Nanobody variants against a bacterial plasmid maintenance system killer protein

The target is a bacterial plasmid maintenance system killer protein, with the sequence: MIRSIRHKALRAYWIEGRTRGLNAEWLTRSAVILDALDSAVSPEDMDIPGLRFHRLKREMADRFSVRLTGNWRVTFAWSEQDAIDIDIEDYH

The starting nanobody, numbered sequentially and not by an antibody scheme, is: QLQLVESGGGLVQPGGSLRLSCAASGFVLIPRTMAWVRQPHGKGLEYIATIDPVEGTTWYSDSVKGRFTISRDNAKNTLYLQMNSLKPEDTAMYYCARLRFVRGRYSIAYKGQGTQVTVSS

All structures and outcomes here come from computational assessment of the interface, not from experiment.

The first mutant is Leu99Phe/Gly104His. In the starting binder, Leu99 only grazes target Asp35, and Gly104 only grazes target Ile48. The mutant is a poorer predicted binder and is set aside. It cannot be placed reliably on the target, so its contacts are unknown. Both mutations add a ring, which may crowd the interface, but their effects cannot be separated.

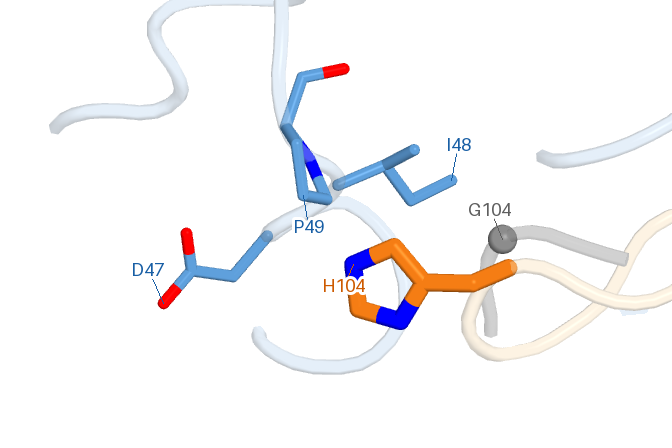
Gly104His near target Asp47, Ile48 and Pro49, with the old side chain gray, the new one orange and target residues blue. These views use one predicted model apiece and draw its polar contacts as dashes; a bond that most other predictions lack is treated as absent in the text.

In Val28Tyr/Phe101Leu, the original valine lies against target Glu16, while the phenylalanine covers target Val32 and Ile48 and makes a backbone hydrogen bond to Asp35. Predicted binding is essentially unchanged, and the starting design stays. Tyr28 touches target Glu16 and Gly17, Leu101 meets target Ala36 with a backbone hydrogen bond to Ser39, and binder Pro53 gains a backbone hydrogen bond to target Thr28. The contacts gained may roughly offset those lost.

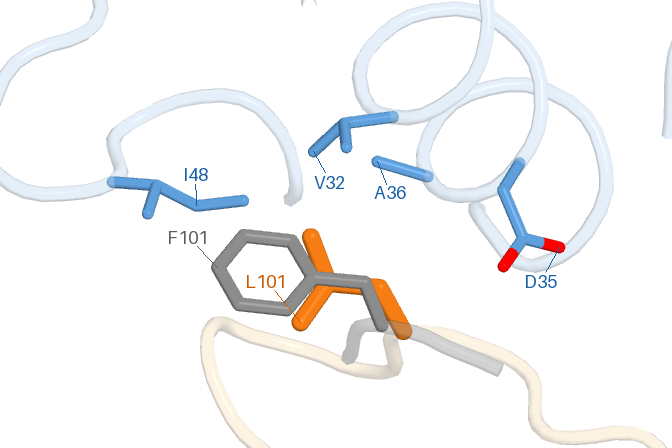
Phe101Leu beside target Val32, Asp35, Ala36 and Ile48.

Arg32Leu replaces an arginine that rests against target Trp14 and hydrogen-bonds to its backbone. This mutant ranks lower and is dropped. No dependable complex emerges for it. Leucine keeps a hydrocarbon surface but is shorter and has no side-chain hydrogen-bond donor, which suggests that the arginine's reach or polar tip matters here.

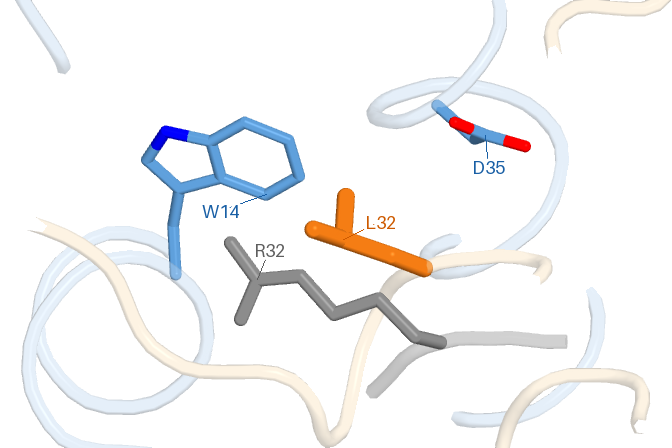
Arg32Leu with target Trp14 and Asp35.

Arg32Val/Val54Met changes the same arginine at target Trp14, along with a valine that touches target Tyr13 and Leu27. It comes out far behind in the prediction, and its position on the target is uncertain. Losing the arginine probably contributes, and the longer methionine may also fit poorly where a compact valine sat.

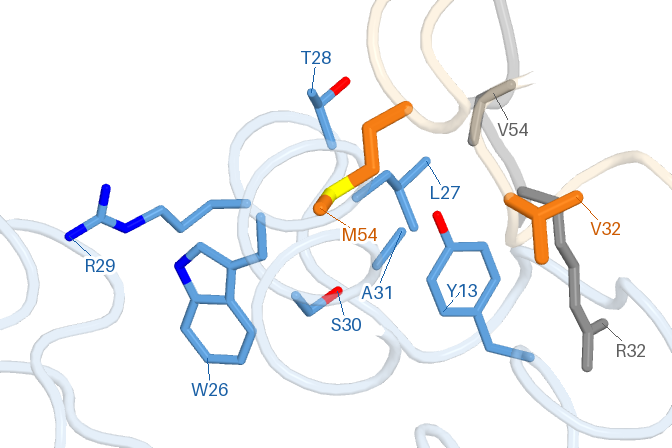
Arg32Val/Val54Met laid onto the earlier design's pose, near target Tyr13 and Trp26 through Ala31.

Ile30Val trims a residue that contacts Gly17, in a loop of the target. The mutant ranks about level with the starting design and is not kept. Val30 still reaches that glycine, so the extra carbon of isoleucine seems to add little.

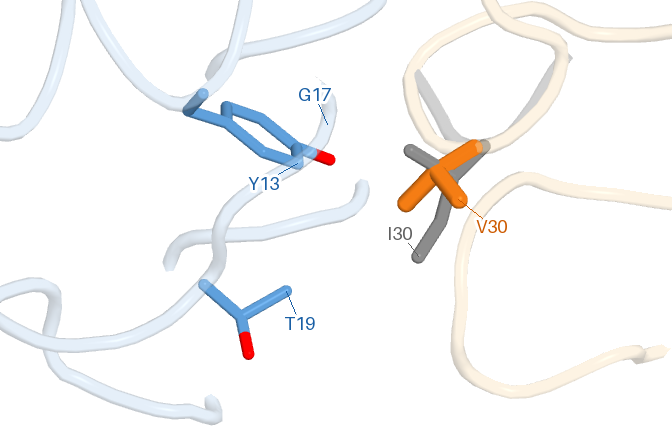
Ile30Val beside target Tyr13, Gly17 and Thr19.

Arg32Pro/Leu99Ile alters the arginine bonded to target Trp14 and the leucine that brushes target Asp35. Predicted binding is greatly reduced, with no trustworthy arrangement of the two proteins. Proline cannot supply the arginine's hydrogen bond and may also distort the binder's loop, while the share due to Ile99 is unknown.

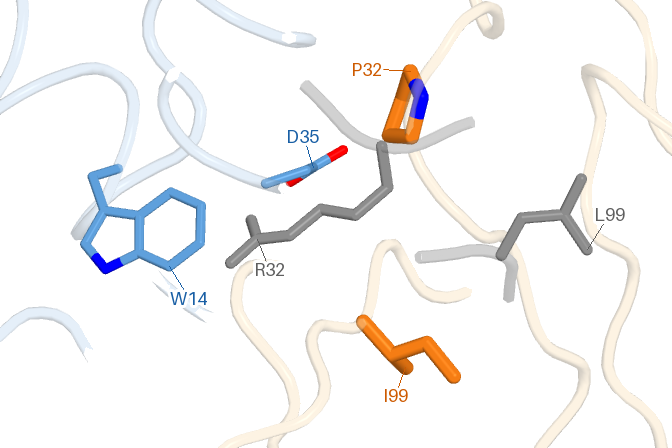
Arg32Pro/Leu99Ile with target Trp14 and Asp35.

In Ile30Leu/Arg98Lys, the isoleucine starts against target Gly17, and the arginine has only glancing contact with target Trp14 and Asp38. This is a better predicted binder and becomes the best design so far, carrying both mutations forward. Leu30 keeps the glycine contact, and Lys98 forms a salt bridge with Asp35 on a target helix. That charge pair is a plausible source of the gain, although neither mutation is tested alone.

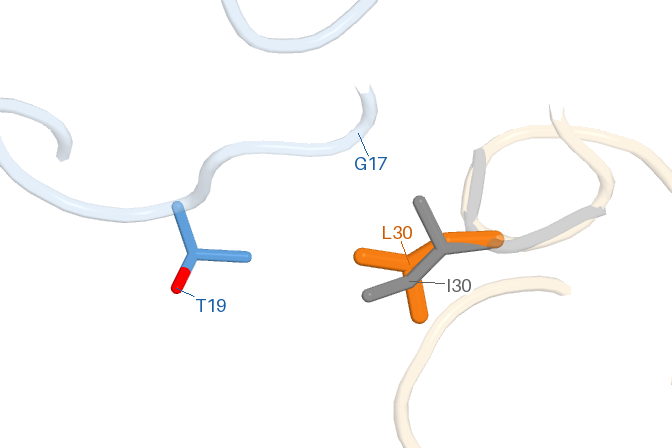
Ile30Leu beside target Gly17 and Thr19.

Arg32Tyr/Val102Leu exchanges the arginine at target Trp14 and a valine lying against target Ser39. The mutant is expected to be a much weaker binder than the best design so far, and it has no well-defined placement. An aromatic ring might seem a natural partner for tryptophan, but tyrosine lacks the arginine's charge and flexibility. The larger Leu102 could also be responsible.

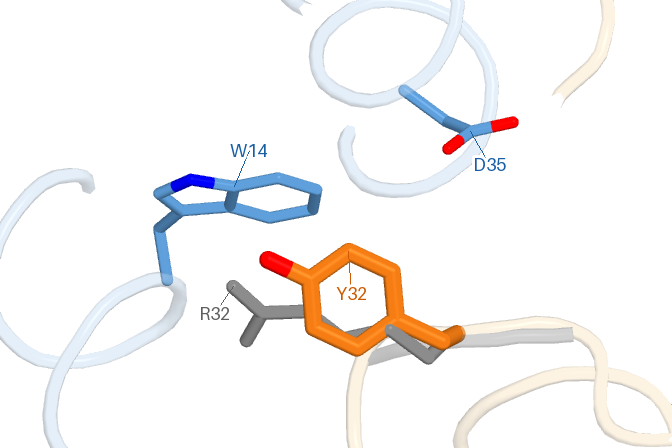
Arg32Tyr laid onto the earlier design's pose, with target Trp14 and Asp35.

Arg100Asn shortens another binder residue that touches target Ser39. The prediction hardly moves, so Arg100 stays. Asn100 keeps the contact and adds a hydrogen bond to the serine. Such a bond may bring little net benefit when both partners could otherwise bond to water.

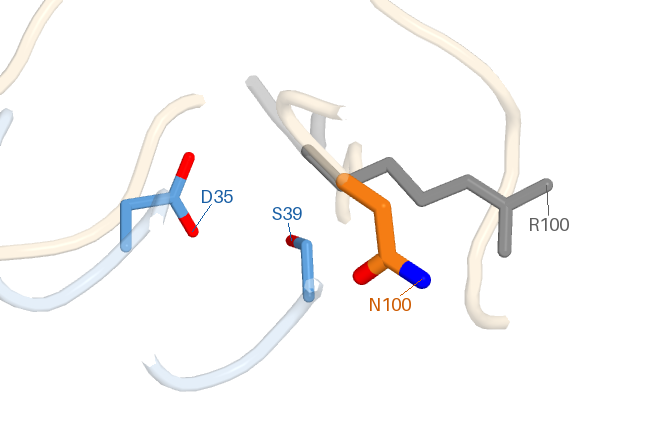
Arg100Asn near target Asp35 and Ser39.

Arg32Ile/Arg100Lys replaces the arginines that contact target Trp14 and Ser39, respectively. It ranks far lower, and the modelled complex is too uncertain to read. Since binder position 100 tolerates asparagine and lysine preserves its charge, the short, branched Ile32 is the likelier cause.

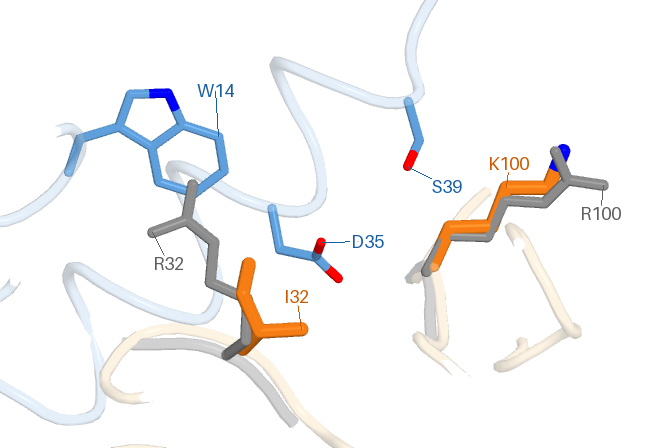
Arg32Ile/Arg100Lys with target Trp14, Asp35 and Ser39.

Asp52Glu lengthens an acidic binder residue that has no consistent contact with the target. Predicted binding is improved, and the mutation joins the best design so far. Glu52 makes no consistent contact at this stage either, so the contacts do not explain the gain.

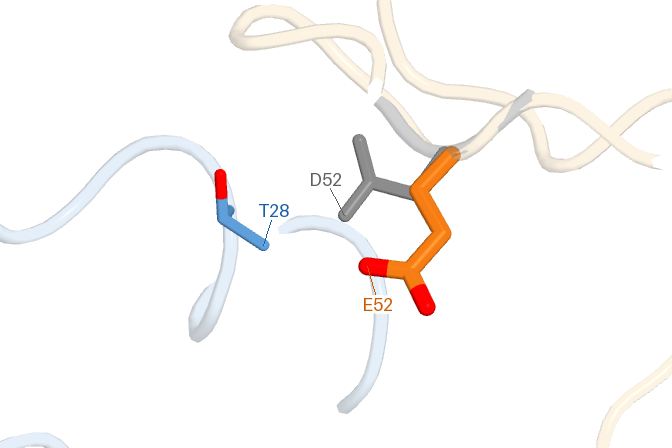
Asp52Glu near target Thr28.

Arg32Phe/Val54Leu changes the arginine on target Trp14 and the valine on target Tyr13 and Leu27. The result is a much poorer predicted binder with no reliable binding geometry. Phenylalanine offers a flat surface but neither charge nor a side-chain hydrogen bond, and extra bulk at binder position 54 may add to the loss.

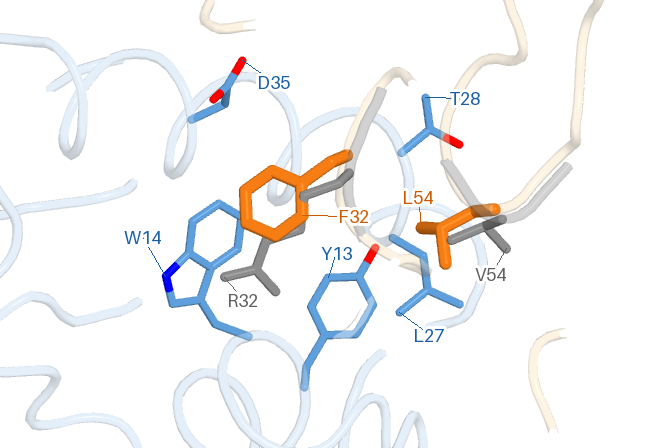
Arg32Phe/Val54Leu laid onto the earlier design's pose, with target Tyr13, Trp14, Leu27, Thr28 and Asp35.

Pro53Tyr substitutes a proline that sits against Ala31 on a target helix. This mutant falls far behind in the prediction. Tyr53 still touches the alanine, so contact alone does not account for the result. Proline's compact ring and restricted backbone may hold the binder's loop in a shape that suits the helix.

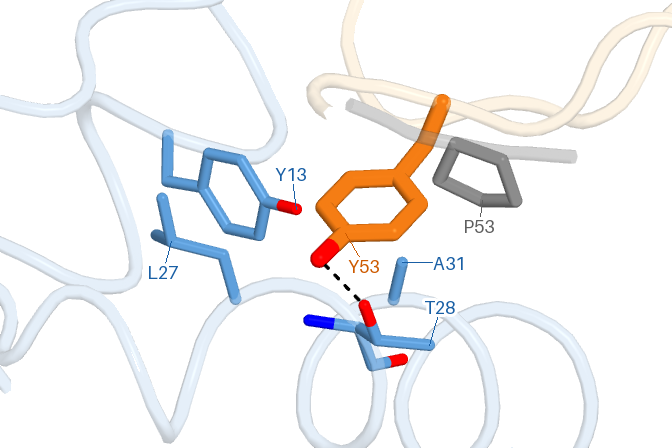
Pro53Tyr among target Tyr13, Leu27, Thr28 and Ala31.

In Val28Ile/Arg103Tyr, the valine being replaced now touches target Ile15, Glu16 and Gly17, and the arginine forms a salt bridge with target Asp45. Predicted binding drops sharply. Ile28 retains only target Glu16, while Tyr103 lies against the aspartate and hydrogen-bonds to it. Either the narrower contact or the exchange of a charge pair for a neutral partner could explain the drop.

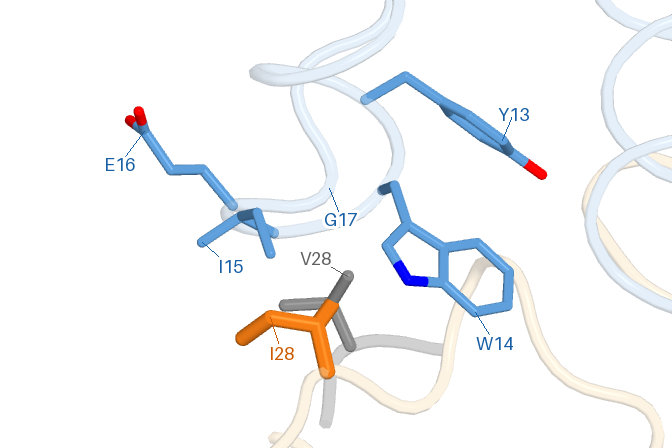
Val28Ile beside target Tyr13 through Gly17.

Leu29Phe/Phe101Leu alters a leucine with no lasting target contact and the phenylalanine that covers target Val32 and Ile48 and bonds through the backbone to Asp35. The mutant is expected to be a much stronger binder and becomes the best design so far. Phe29 also lacks a lasting contact, but Leu101 nestles against target Asp35 and Ala36, with backbone hydrogen bonds to Asp35 and Ser39. Binder Glu52, Pro53 and Arg103 gain close contacts with target Thr28, Val32 and Asp45, respectively. Meanwhile, binder Arg32 loses its hydrogen bond to target Trp14, and binder Val54 leaves target Tyr13.

The binder appears to settle differently along the helix. Phe101Leu made no clear difference when paired with Val28Tyr, so the gain may depend on Phe29 or on the mutations kept since, or Tyr28 may have masked a benefit.

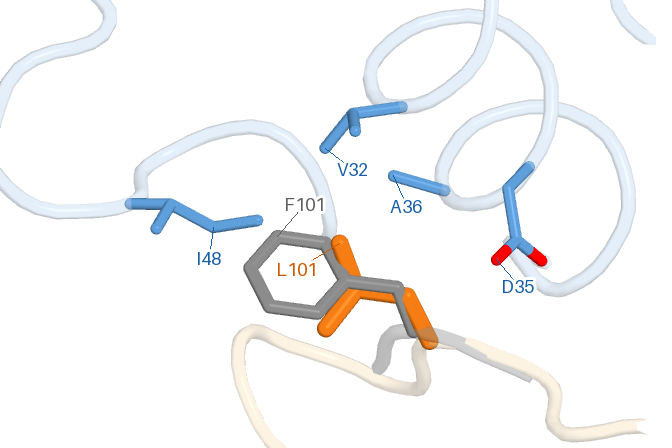
Phe101Leu with target Val32, Asp35, Ala36 and Ile48.

Pro31Thr/Pro53Ser replaces two binder prolines. The first rests on target Tyr13 and Trp14, and the second contacts target Thr28, Ala31 and Val32, with a backbone hydrogen bond to Thr28. The mutant ranks far lower. Thr31 keeps both aromatic neighbors, but Ser53 only skims target Tyr13 and Ala31, and binder Leu101 loses its packing against target Asp35. Binder Glu55 gains contact and a hydrogen bond with target Thr28, apparently too little to compensate. As with tyrosine, losing the shape of Pro53 is a likely cause, though Thr31 may contribute.

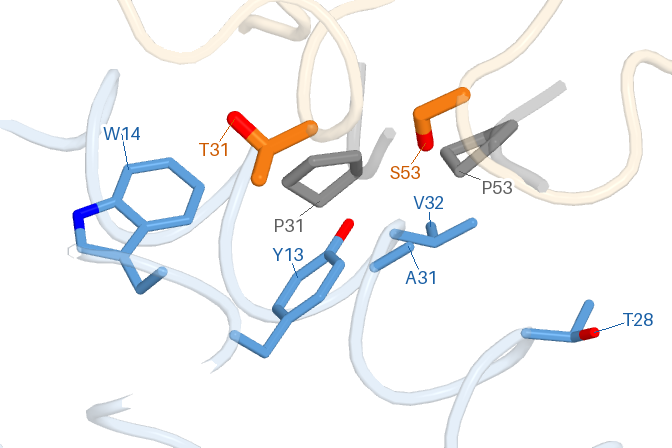
Pro31Thr/Pro53Ser with target Tyr13, Trp14, Thr28, Ala31 and Val32.

Leu30Glu changes a leucine that now lies against target Tyr13 and Gly17. Predicted binding is much reduced, and the binder's placement becomes uncertain. Isoleucine, valine and leucine are all accommodated here, so the likely problem is putting a charge into a nonpolar contact, perhaps made worse by nearby target Glu16.

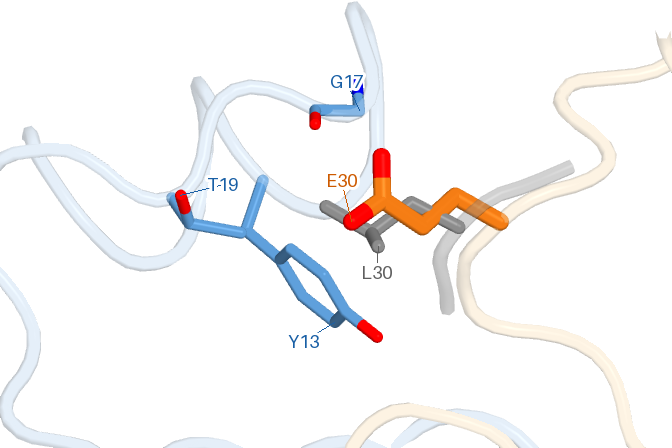
Leu30Glu beside target Tyr13, Gly17 and Thr19.

Leu101Glu replaces the leucine that touches target Asp35 and Ala36 and makes backbone hydrogen bonds to Asp35 and Ser39. This is a far poorer predicted binder, for which no credible complex is obtained. A carboxylate here would probably be repelled by the target aspartate and would be costly to bury against the alanine.

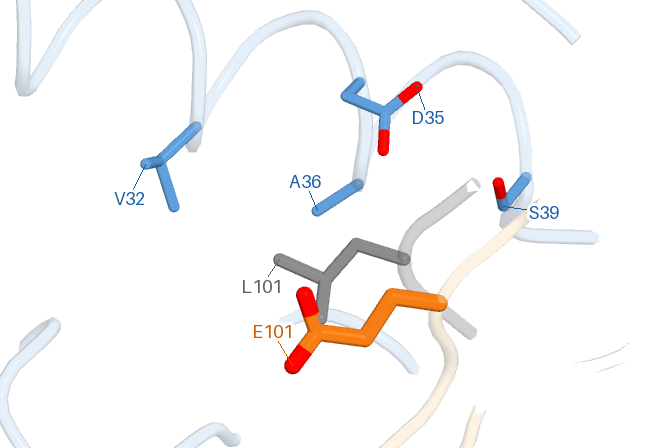
Leu101Glu with target Val32, Asp35, Ala36 and Ser39.

Leu30Phe/Leu101Asn changes both leucines, one at target Tyr13 and Gly17 and the other at target Asp35, Ala36 and Ser39. It trails the best design so far by a wide margin in the prediction, and its contacts cannot be assigned. Phenylalanine may be too large for the first site, or asparagine too polar for the second.

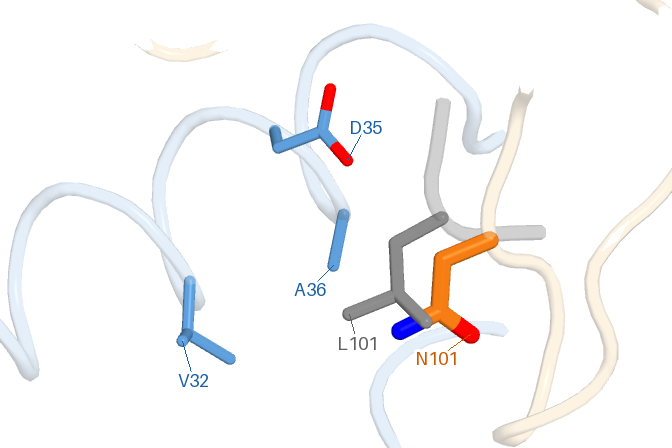
Leu101Asn beside target Val32, Asp35 and Ala36.

The best design overall carries Leu29Phe/Ile30Leu/Asp52Glu/Arg98Lys/Phe101Leu. It is a far better predicted binder than the starting design, and its interface is modelled with confidence. Its sequence is: QLQLVESGGGLVQPGGSLRLSCAASGFVFLPRTMAWVRQPHGKGLEYIATIEPVEGTTWYSDSVKGRFTISRDNAKNTLYLQMNSLKPEDTAMYYCAKLRLVRGRYSIAYKGQGTQVTVSS

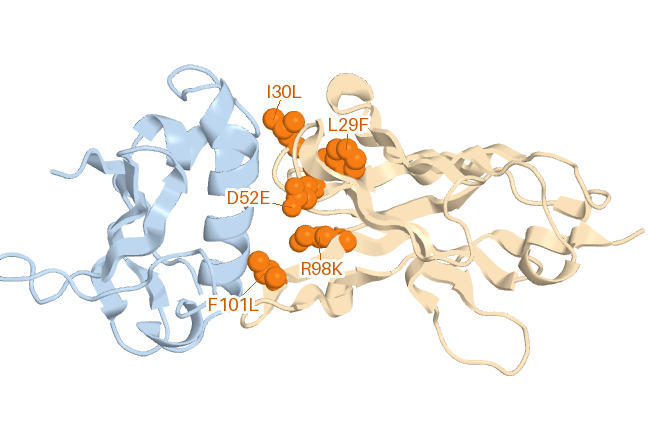
The whole final complex, with the target pale blue, the binder pale orange and side chains that differ from the start as orange spheres.

Around the target's Tyr13 to Gly17 segment, the predictions favor modestly sized nonpolar side chains. Binder Val28 meets target Ile15 and Glu16, binder Leu30 meets target Tyr13 and Gly17, and binder Pro31 meets target Tyr13 and Trp14. They also favor arginine at binder position 32, against target Trp14. Every mutant lacking it ranks lower, though only Arg32Leu isolates the change. Its hydrogen bond is absent from the final design, so its length or charge may matter more than that bond.

Along the target's helical stretch from Leu27 to Ser39, the predictions favor binder Pro53, flanked by Glu52 and Val54, and a nonpolar residue at binder position 101, where leucine in company with Phe29 does best. Positive side chains appear to suit the target's acids, with binder Lys98 near target Asp35 and binder Arg103 at target Asp45. That evidence comes from paired mutations, however, and neither salt bridge is among the final design's contacts.

The predictions argue against replacing binder Arg32 or Pro53 and against glutamate at binder positions 30 and 101. Less certainly, they disfavor extra bulk at 30 or 54 and asparagine at 101. They seem to reward a close fit of nonpolar side chains and loop backbone more than an added hydrogen bond alone.